# Mutating a nanobody against coiled-coil domain-containing protein 94

A histidine, tucked between a serine and a cysteine in a loop, marks one end of this site on coiled-coil domain-containing protein 94 from Linum trigynum. All structures and binding changes here were computed, and none was measured.

Target: MENPPRLARTIRAILPVSVRCDTCQGYMYKGSKFNIGKEEVAGEAYLGIPIWRLHFRCSHCLSAFTIKSDPKNSEFVAETGATRQRNLELEQLRAALDEVEVAALEG

Starting nanobody: DVQLVESGGGLVNPGGSLRLSCAASGRTSSTSVMGWFRQAPGKEREFVVAISSRGGTLDAVSLEGRFTISRDNAKNTVYLQINSLRPEDTAVYYCASTDGGGSYGIEYSEEWDYWGQGTLVTVSS

Predicted starting complex, target first:
């Protein structure tokens, strides 16, 4: 697998959607922090809004995956190497609400 | 603040093997990635291998599997097994660590937060 180009610096960002890695089947949750590469997809735009490709590495196995912006739908889509997991976002929300509830009772 | 201490460097004959250790102490993250870089005399520091907190590994394309990283989470220690040593493997080997998920730029030294002092490996010619 070819190394990504060094045109864009690595930036710190959050995972915009929850995914399962296609290589190792490990889960990664929306909101997790990553150091990513960001590049504009050449020749693609929606009403003048650039389409961005975000380059990640799986936090479990270090395999590369990509996510593209989807400005038409105000979303992000899993492109290569990972599969969107909408059910994990609901589970993550439930767990976060439980944690806030426990903290309030202890405080 | 993570402290990294390498050990295991020394003089070896060509074709030999060597195992380096890197003990981590201080505040470590459950998502930290650890790895090894090396710097030969007169050259820039170059990526060797990395291991995720879950045991996934990535090595430099050119090393043909001669360098194997492993991790003992109970001891907060990573190991670098170097096999079939060649004179061109002579370098100072550095352990490194970075916090937060997977890193896109893992091959670039500037993406790593913490560094050890290095341990010298010399392969006789």
């Amino acid at each position: 697998m070819e190394n990504p180009p060094r045109l864009a610096r690595t930036i710190r960002a959050i995972l915009p959607v929850s995914v399962r890695c296609d290589t190792c089947q490990g889960y990664m949750y929306k909101g997790s922090k990553f150091n990513i590469g960001k590049e504009e997809v050449a020749g693609e735009a929606y009403l003048g809004i650039p389409i961005w490709r975000l380059h990640f590495r799986c936090s479990h196995c270090l395999s590369a995956f990509t996510i593209k912006s989807d400005p038409k739908n105000s979303e992000f889509v899993a492109e290569t190497g990972a599969t969107r997991q909408r059910n994990l976002e609901l589970e993550q929300l439930r767990a976060a609400l439980d944690e806030v509830e426990v903290a309030a009772l202890e405080g | 603040d993570v402290q990294l201490v390498e050990s295991g460097g020394g003089l070896v004959n060509p074709g030999g093997s060597l195992r380096l250790s890197c003990a981590a102490s201080g505040r470590t993250s459950s998502t930290s990635v650890m790895g090894w870089f090396r710097q030969a005399p007169g050259k820039e520091r170059e990526f060797v291998v990395a291991i995720s907190s879950r045991g996934g590994t990535l090595d430099a394309v050119s090393l043909e599997g001669r360098f194997t990283i492993s991790r003992d989470n109970a001891k907060n220690t990573v190991y670098l097994q170097i096999n079939s040593l060649r004179p061109e493997d002579t370098a100072v080997y550095y352990c490194a660590s970075t916090d937060g998920g997977g890193s896109y730029g893992i091959e670039y030294s500037e993406e790593w937060d913490y560094w050890g002092q290095g341990t010298l490996v010399t392969v006789s010619s």

Numbering is sequential along each chain, not an antibody scheme. Initially, the binder's CDR2 met target H60 and L62, while CDR3 reached the strands around target N35 and R57 and the N-terminal loop. Each candidate mutated the working design, meaning the best nanobody so far.

## S53G and D99S

This variant was predicted to bind about as well as the starting design. Neither position, in CDR2 and CDR3 respectively, held a steady target contact before or after. Binder E107 gained a hydrogen bond to target N3, but the mutations were not kept.

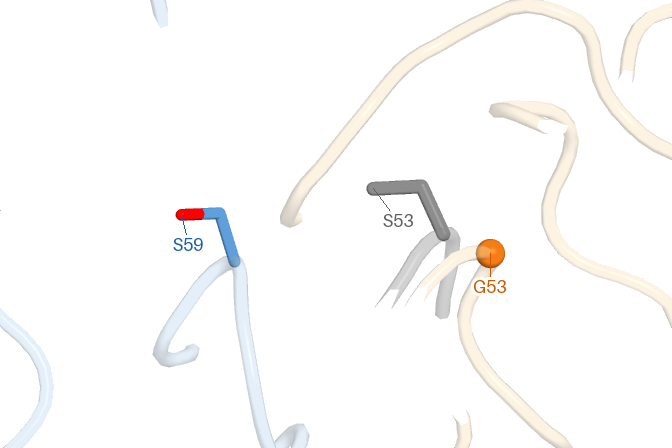
S53G near target S59, with the old side chain gray, the new one orange and target residues blue. In every panel, a dashed line is a polar contact in that particular model; the description keeps to bonds found in a majority of the models.

## R54K and G101S

The binder was altered by R54K and G101S, and its predicted grip tightened. In CDR2, lysine still lay against target H60 but lacked arginine's hydrogen bond. CDR3 position 101 still only grazed target K33 and S59, while neighboring G102 gained a backbone hydrogen bond with target N35. That pairing may explain the gain, though neither mutation can be credited alone. Both were carried forward.

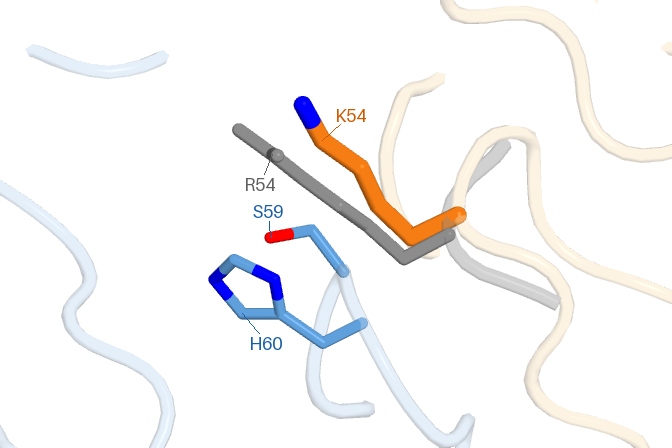
R54K beside target S59 and H60.

## S52R

In the S52R variant, the modelled interaction was greatly weakened. This CDR2 serine had hydrogen-bonded to the backbone of target H60 and rested against L62. Arginine gave no reliable bound arrangement, plausibly because it was too large.

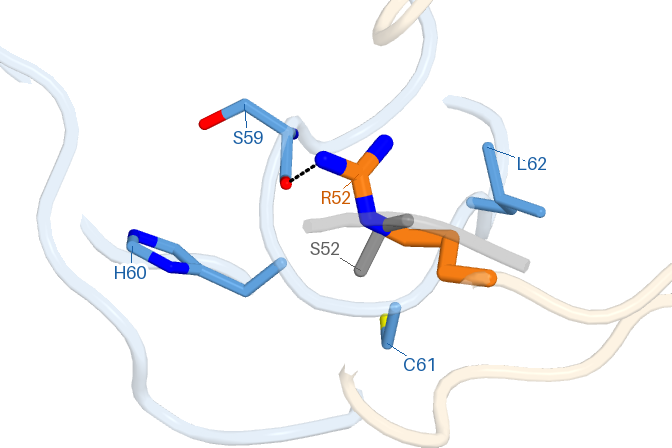
S52R with target S59, H60, C61 and L62.

## Y104T and I106L

With these CDR3 mutations in place, the binder underperformed the working design in prediction. Y104 had spanned target L7, T10, I36, G37 and H55. Threonine kept the backbone bond to N35 and found polar contact with G37, but leaned only on H55 and F56. L106 retained target L62 and lost R57. Either loss of coverage could have mattered.

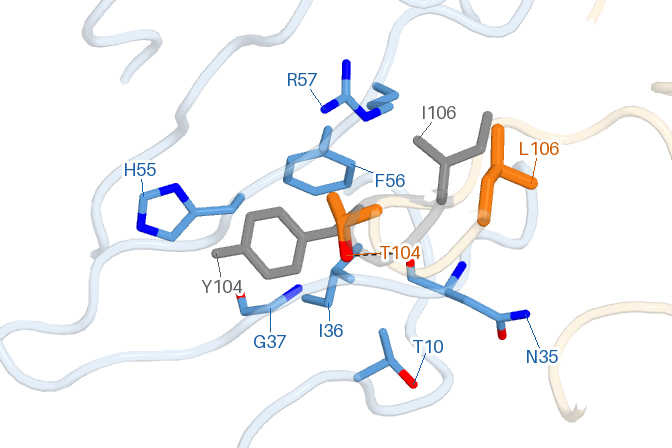
Y104T and I106L among target N35, I36, G37, H55 and R57.

## S52N and D59Y

Next came S52N and D59Y in CDR2, which badly hurt predicted binding. No trustworthy pose emerged. Binder D59 had made no steady contact, so crowding where S52 met the target's H60 loop is the likelier cause, though it was not isolated.

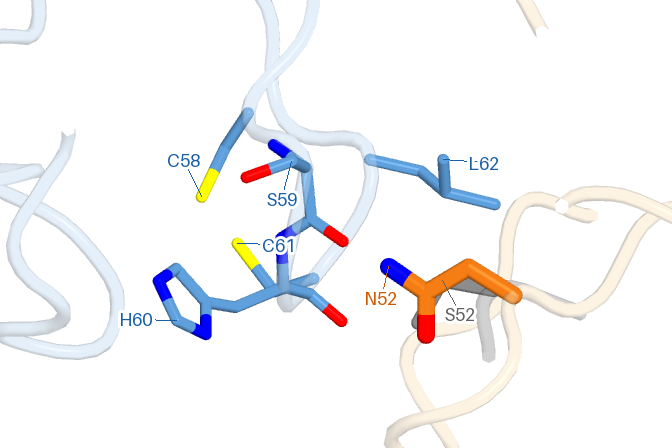
S52N near target S59, H60 and L62, with the variant laid onto the earlier design's pose.

## G105Y

The G105Y variant was expected to bind less tightly than the working design. CDR3 glycine had only brushed target T10, whereas tyrosine contacted R6, T10 and G37 and hydrogen-bonded to the L7 and A8 backbone. However, binder Y104 lost target L7 and G37, and G102 lost its N35 bond. The new ring apparently displaced more useful contacts.

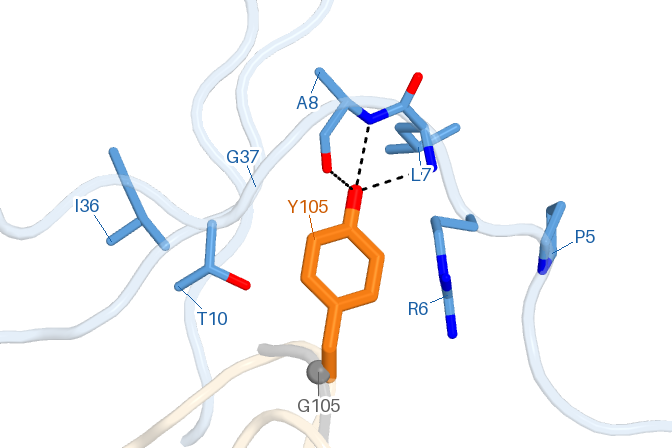
G105Y beside target R6, L7, A8, T10 and G37.

## G102R and Y108M

These CDR3 mutations left the computed grip about as it was. R102 traded a backbone bond with target N35 for packing and brought positive charge near target R12. M108 reached target R6, where tyrosine had only skimmed P4. The pose shifted, shedding CDR2 contacts and the salt bridge from binder E107 to target R57. Gains and losses perhaps cancelled, and neither mutation was kept.

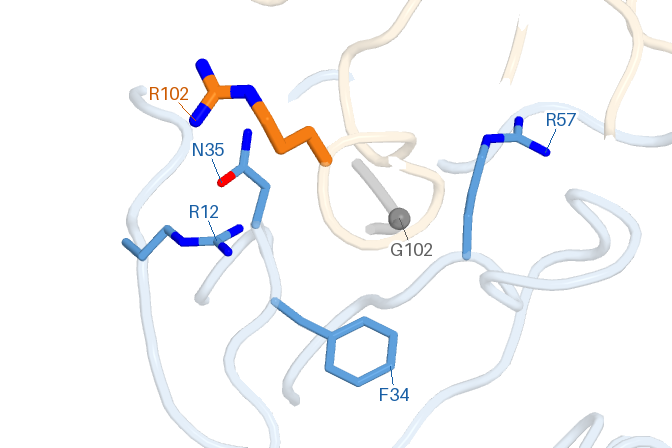
G102R near target R12 and N35.

## G100V

In the G100V variant, the predicted interaction was strengthened. CDR3 glycine had hardly reached target R12 and N35, while valine nestled against R12, K33, F34 and N35. Its compact, branched side chain likely filled vacant space and steadied the loop, outweighing the loss of binder E107's salt bridge. G100V joined the working design.

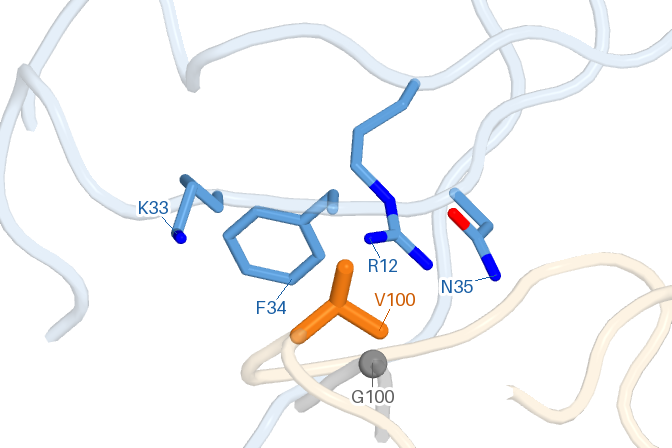
G100V against target R12, K33, F34 and N35.

## S52V

With S52V in place, the binder was predicted to fall far short of the working design. Valine still touched target H60 and L62 but could not make serine's hydrogen bonds to the S59 and H60 backbone. Binder S101 and Y104 also lost backbone bonds to the target, suggesting that added bulk disturbed the wider fit.

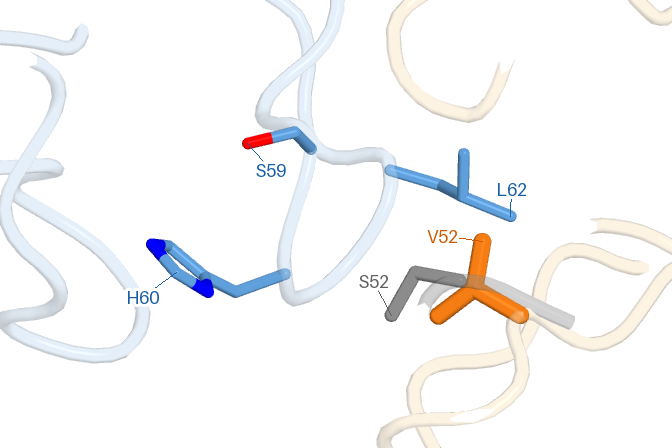
S52V beside target S59, H60 and L62.

## S101R

Then there was S101R, which hurt modelled binding. Both residues made a backbone bond with target K33 and lay against F34. Binder E111 exchanged a hydrogen bond to target T10 for packing, but the contacts offer no clear explanation.

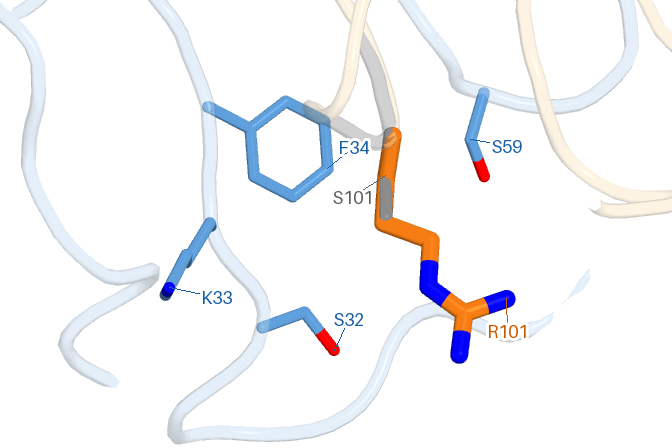
S101R near target K33 and F34.

## Y104L and I106T

This variant was expected to bind far less tightly than the working design. Leucine preserved backbone bonds to target N35 and R57 but lost P4, L7, G37 and the hydrogen bond to P5. The smaller, polar T106 left target L62 and scarcely met R57. Both mutations thinned the interface.

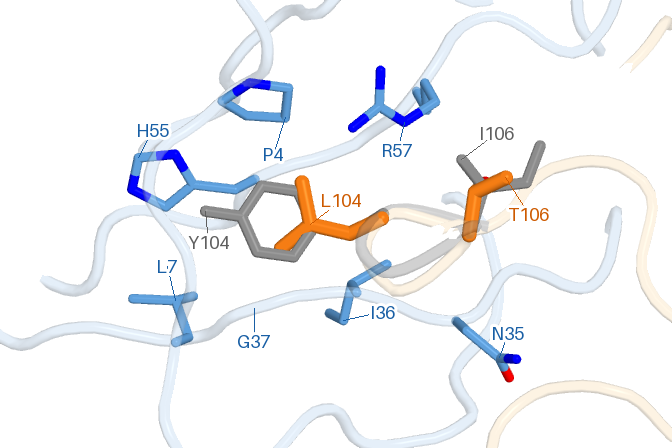
Y104L and I106T among target P4, L7, N35, H55 and R57.

## T57V and Y104L

The binder was altered by T57V and Y104L, and its predicted grip loosened sharply. CDR2 position 57 remained marginal to target C61 and L62. L104 again lost P4, P5, L7 and G37, this time with I106 intact, which points toward leucine as the problem.

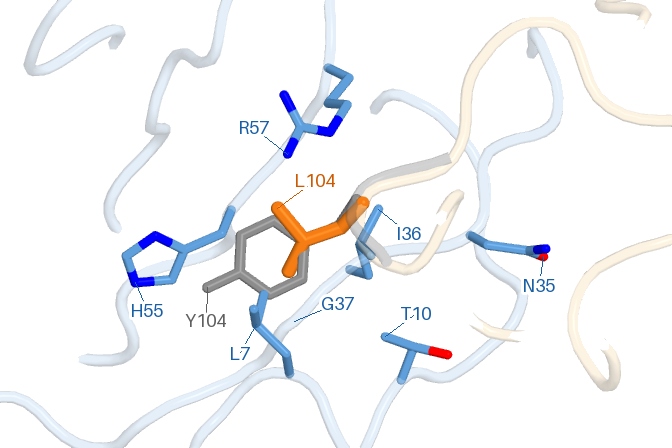
Y104L with target L7, N35, I36, G37 and H55.

## S103N and Y104T

In this variant, the computed interaction was roughly preserved. N103 settled against target N35, which serine had only grazed. T104 lost tyrosine's reach to the N-terminal loop but hydrogen-bonded to the backbone of target N35 and H55. These contacts may have compensated for the missing ring. The working design stayed unchanged.

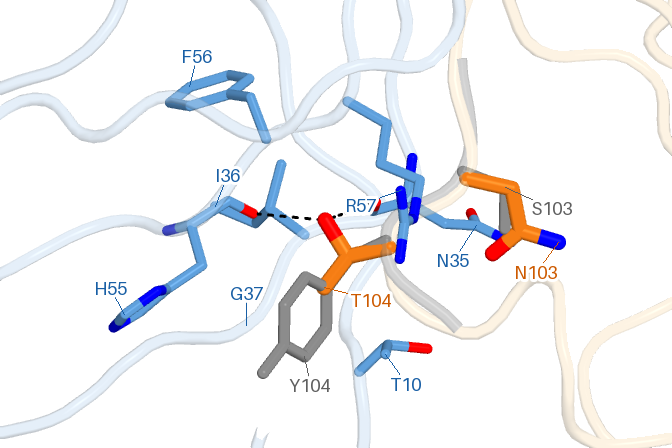
Y104T and S103N near target N35, I36 and H55.

## Y104V

With Y104V alone, the binder underperformed the working design in prediction. Valine touched target T10, I36, H55 and F56 but lost P4, P5, L7, G37 and the R57 backbone bond. Though similar to threonine in shape, it had no hydroxyl to help offset its shorter reach.

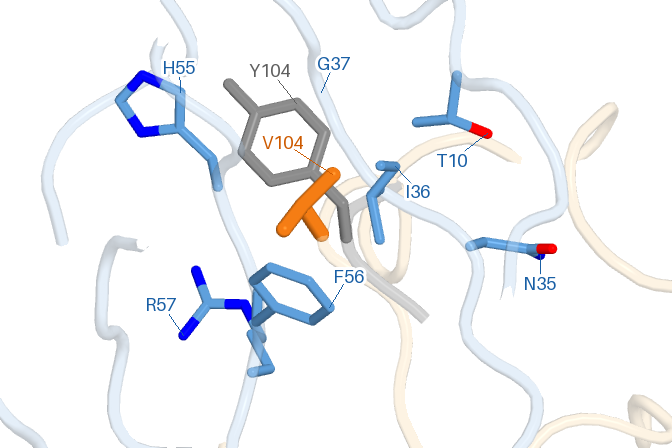
Y104V among target T10, I36, H55 and F56.

## S52G

Now for S52G, which helped predicted binding. Glycine gave up serine's hydrogen bonds and only skirted the target's H60 loop. Binder S53, however, gained hydrogen bonds with target S59 and H60, and CDR1 V33 reached L62. Removing the side chain probably let these neighbors settle closer. S52G was carried forward.

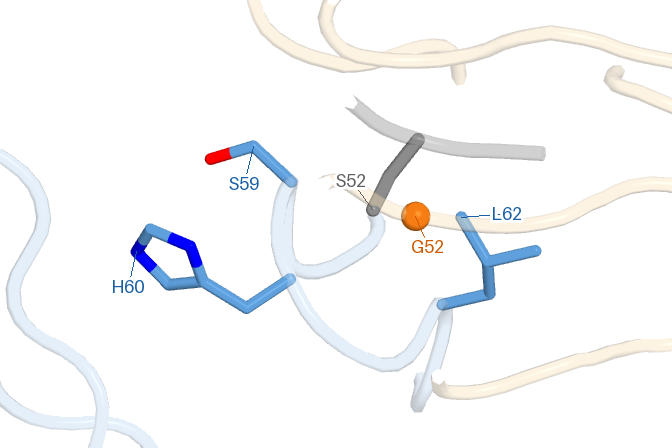
S52G beside target S59, H60 and L62.

## V100L and Y108W

This variant was expected to bind less tightly than the working design. Leucine contacted the same target residues as valine, and W108 moved from target R6 to T10. Binder Y104 lost its bond to target P5, and E111 its backbone bond to N35. Either larger side chain could have nudged CDR3.

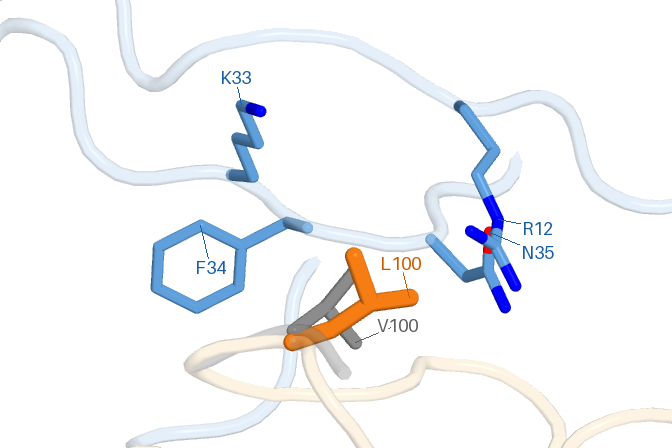
V100L against target R12, K33, F34 and N35.

## The resulting design

The best design combined S52G, R54K, G100V and G101S. It had a confidently modelled interface and was predicted to bind far better than the start.

Final nanobody: DVQLVESGGGLVNPGGSLRLSCAASGRTSSTSVMGWFRQAPGKEREFVVAIGSKGGTLDAVSLEGRFTISRDNAKNTVYLQINSLRPEDTAVYYCASTDVSGSYGIEYSEEWDYWGQGTLVTVSS

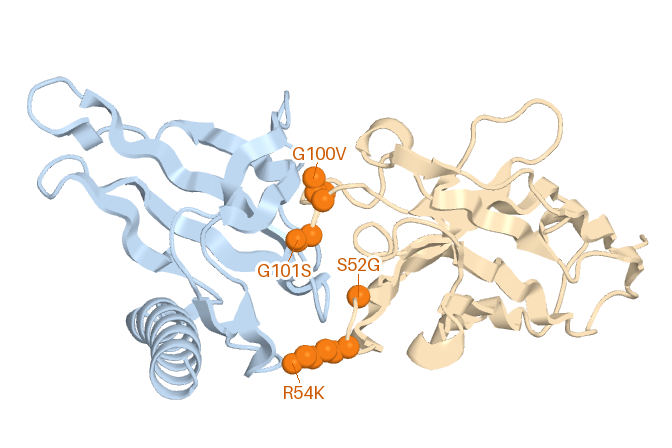
The whole final complex, with the target pale blue, the binder pale orange and side chains that differ from the start as orange spheres.

## What this target wants

At the target's H60 loop, the predictions favor close backbone pairing with binder S53, K54 and G56, while nonpolar V33, L58 and I106 cover target L62. Glycine suited binder position 52 best, and every candidate with something larger than serine there fared much worse.

Along target K33 to N35, they favor compact valine at binder position 100, followed by small S101 and G102 making backbone hydrogen bonds. Binder Y104 bridges the strands and N-terminal loop. Threonine matched it only alongside S103N, and leucine and valine fell short. Acidic E111 and D113 complete the interface, hydrogen-bonding to target T10 and N35 and forming a salt bridge with R12, respectively.

The predictions argue against arginine at binder position 101, tyrosine at 105, and any added bulk that costs neighboring residues their backbone pairing.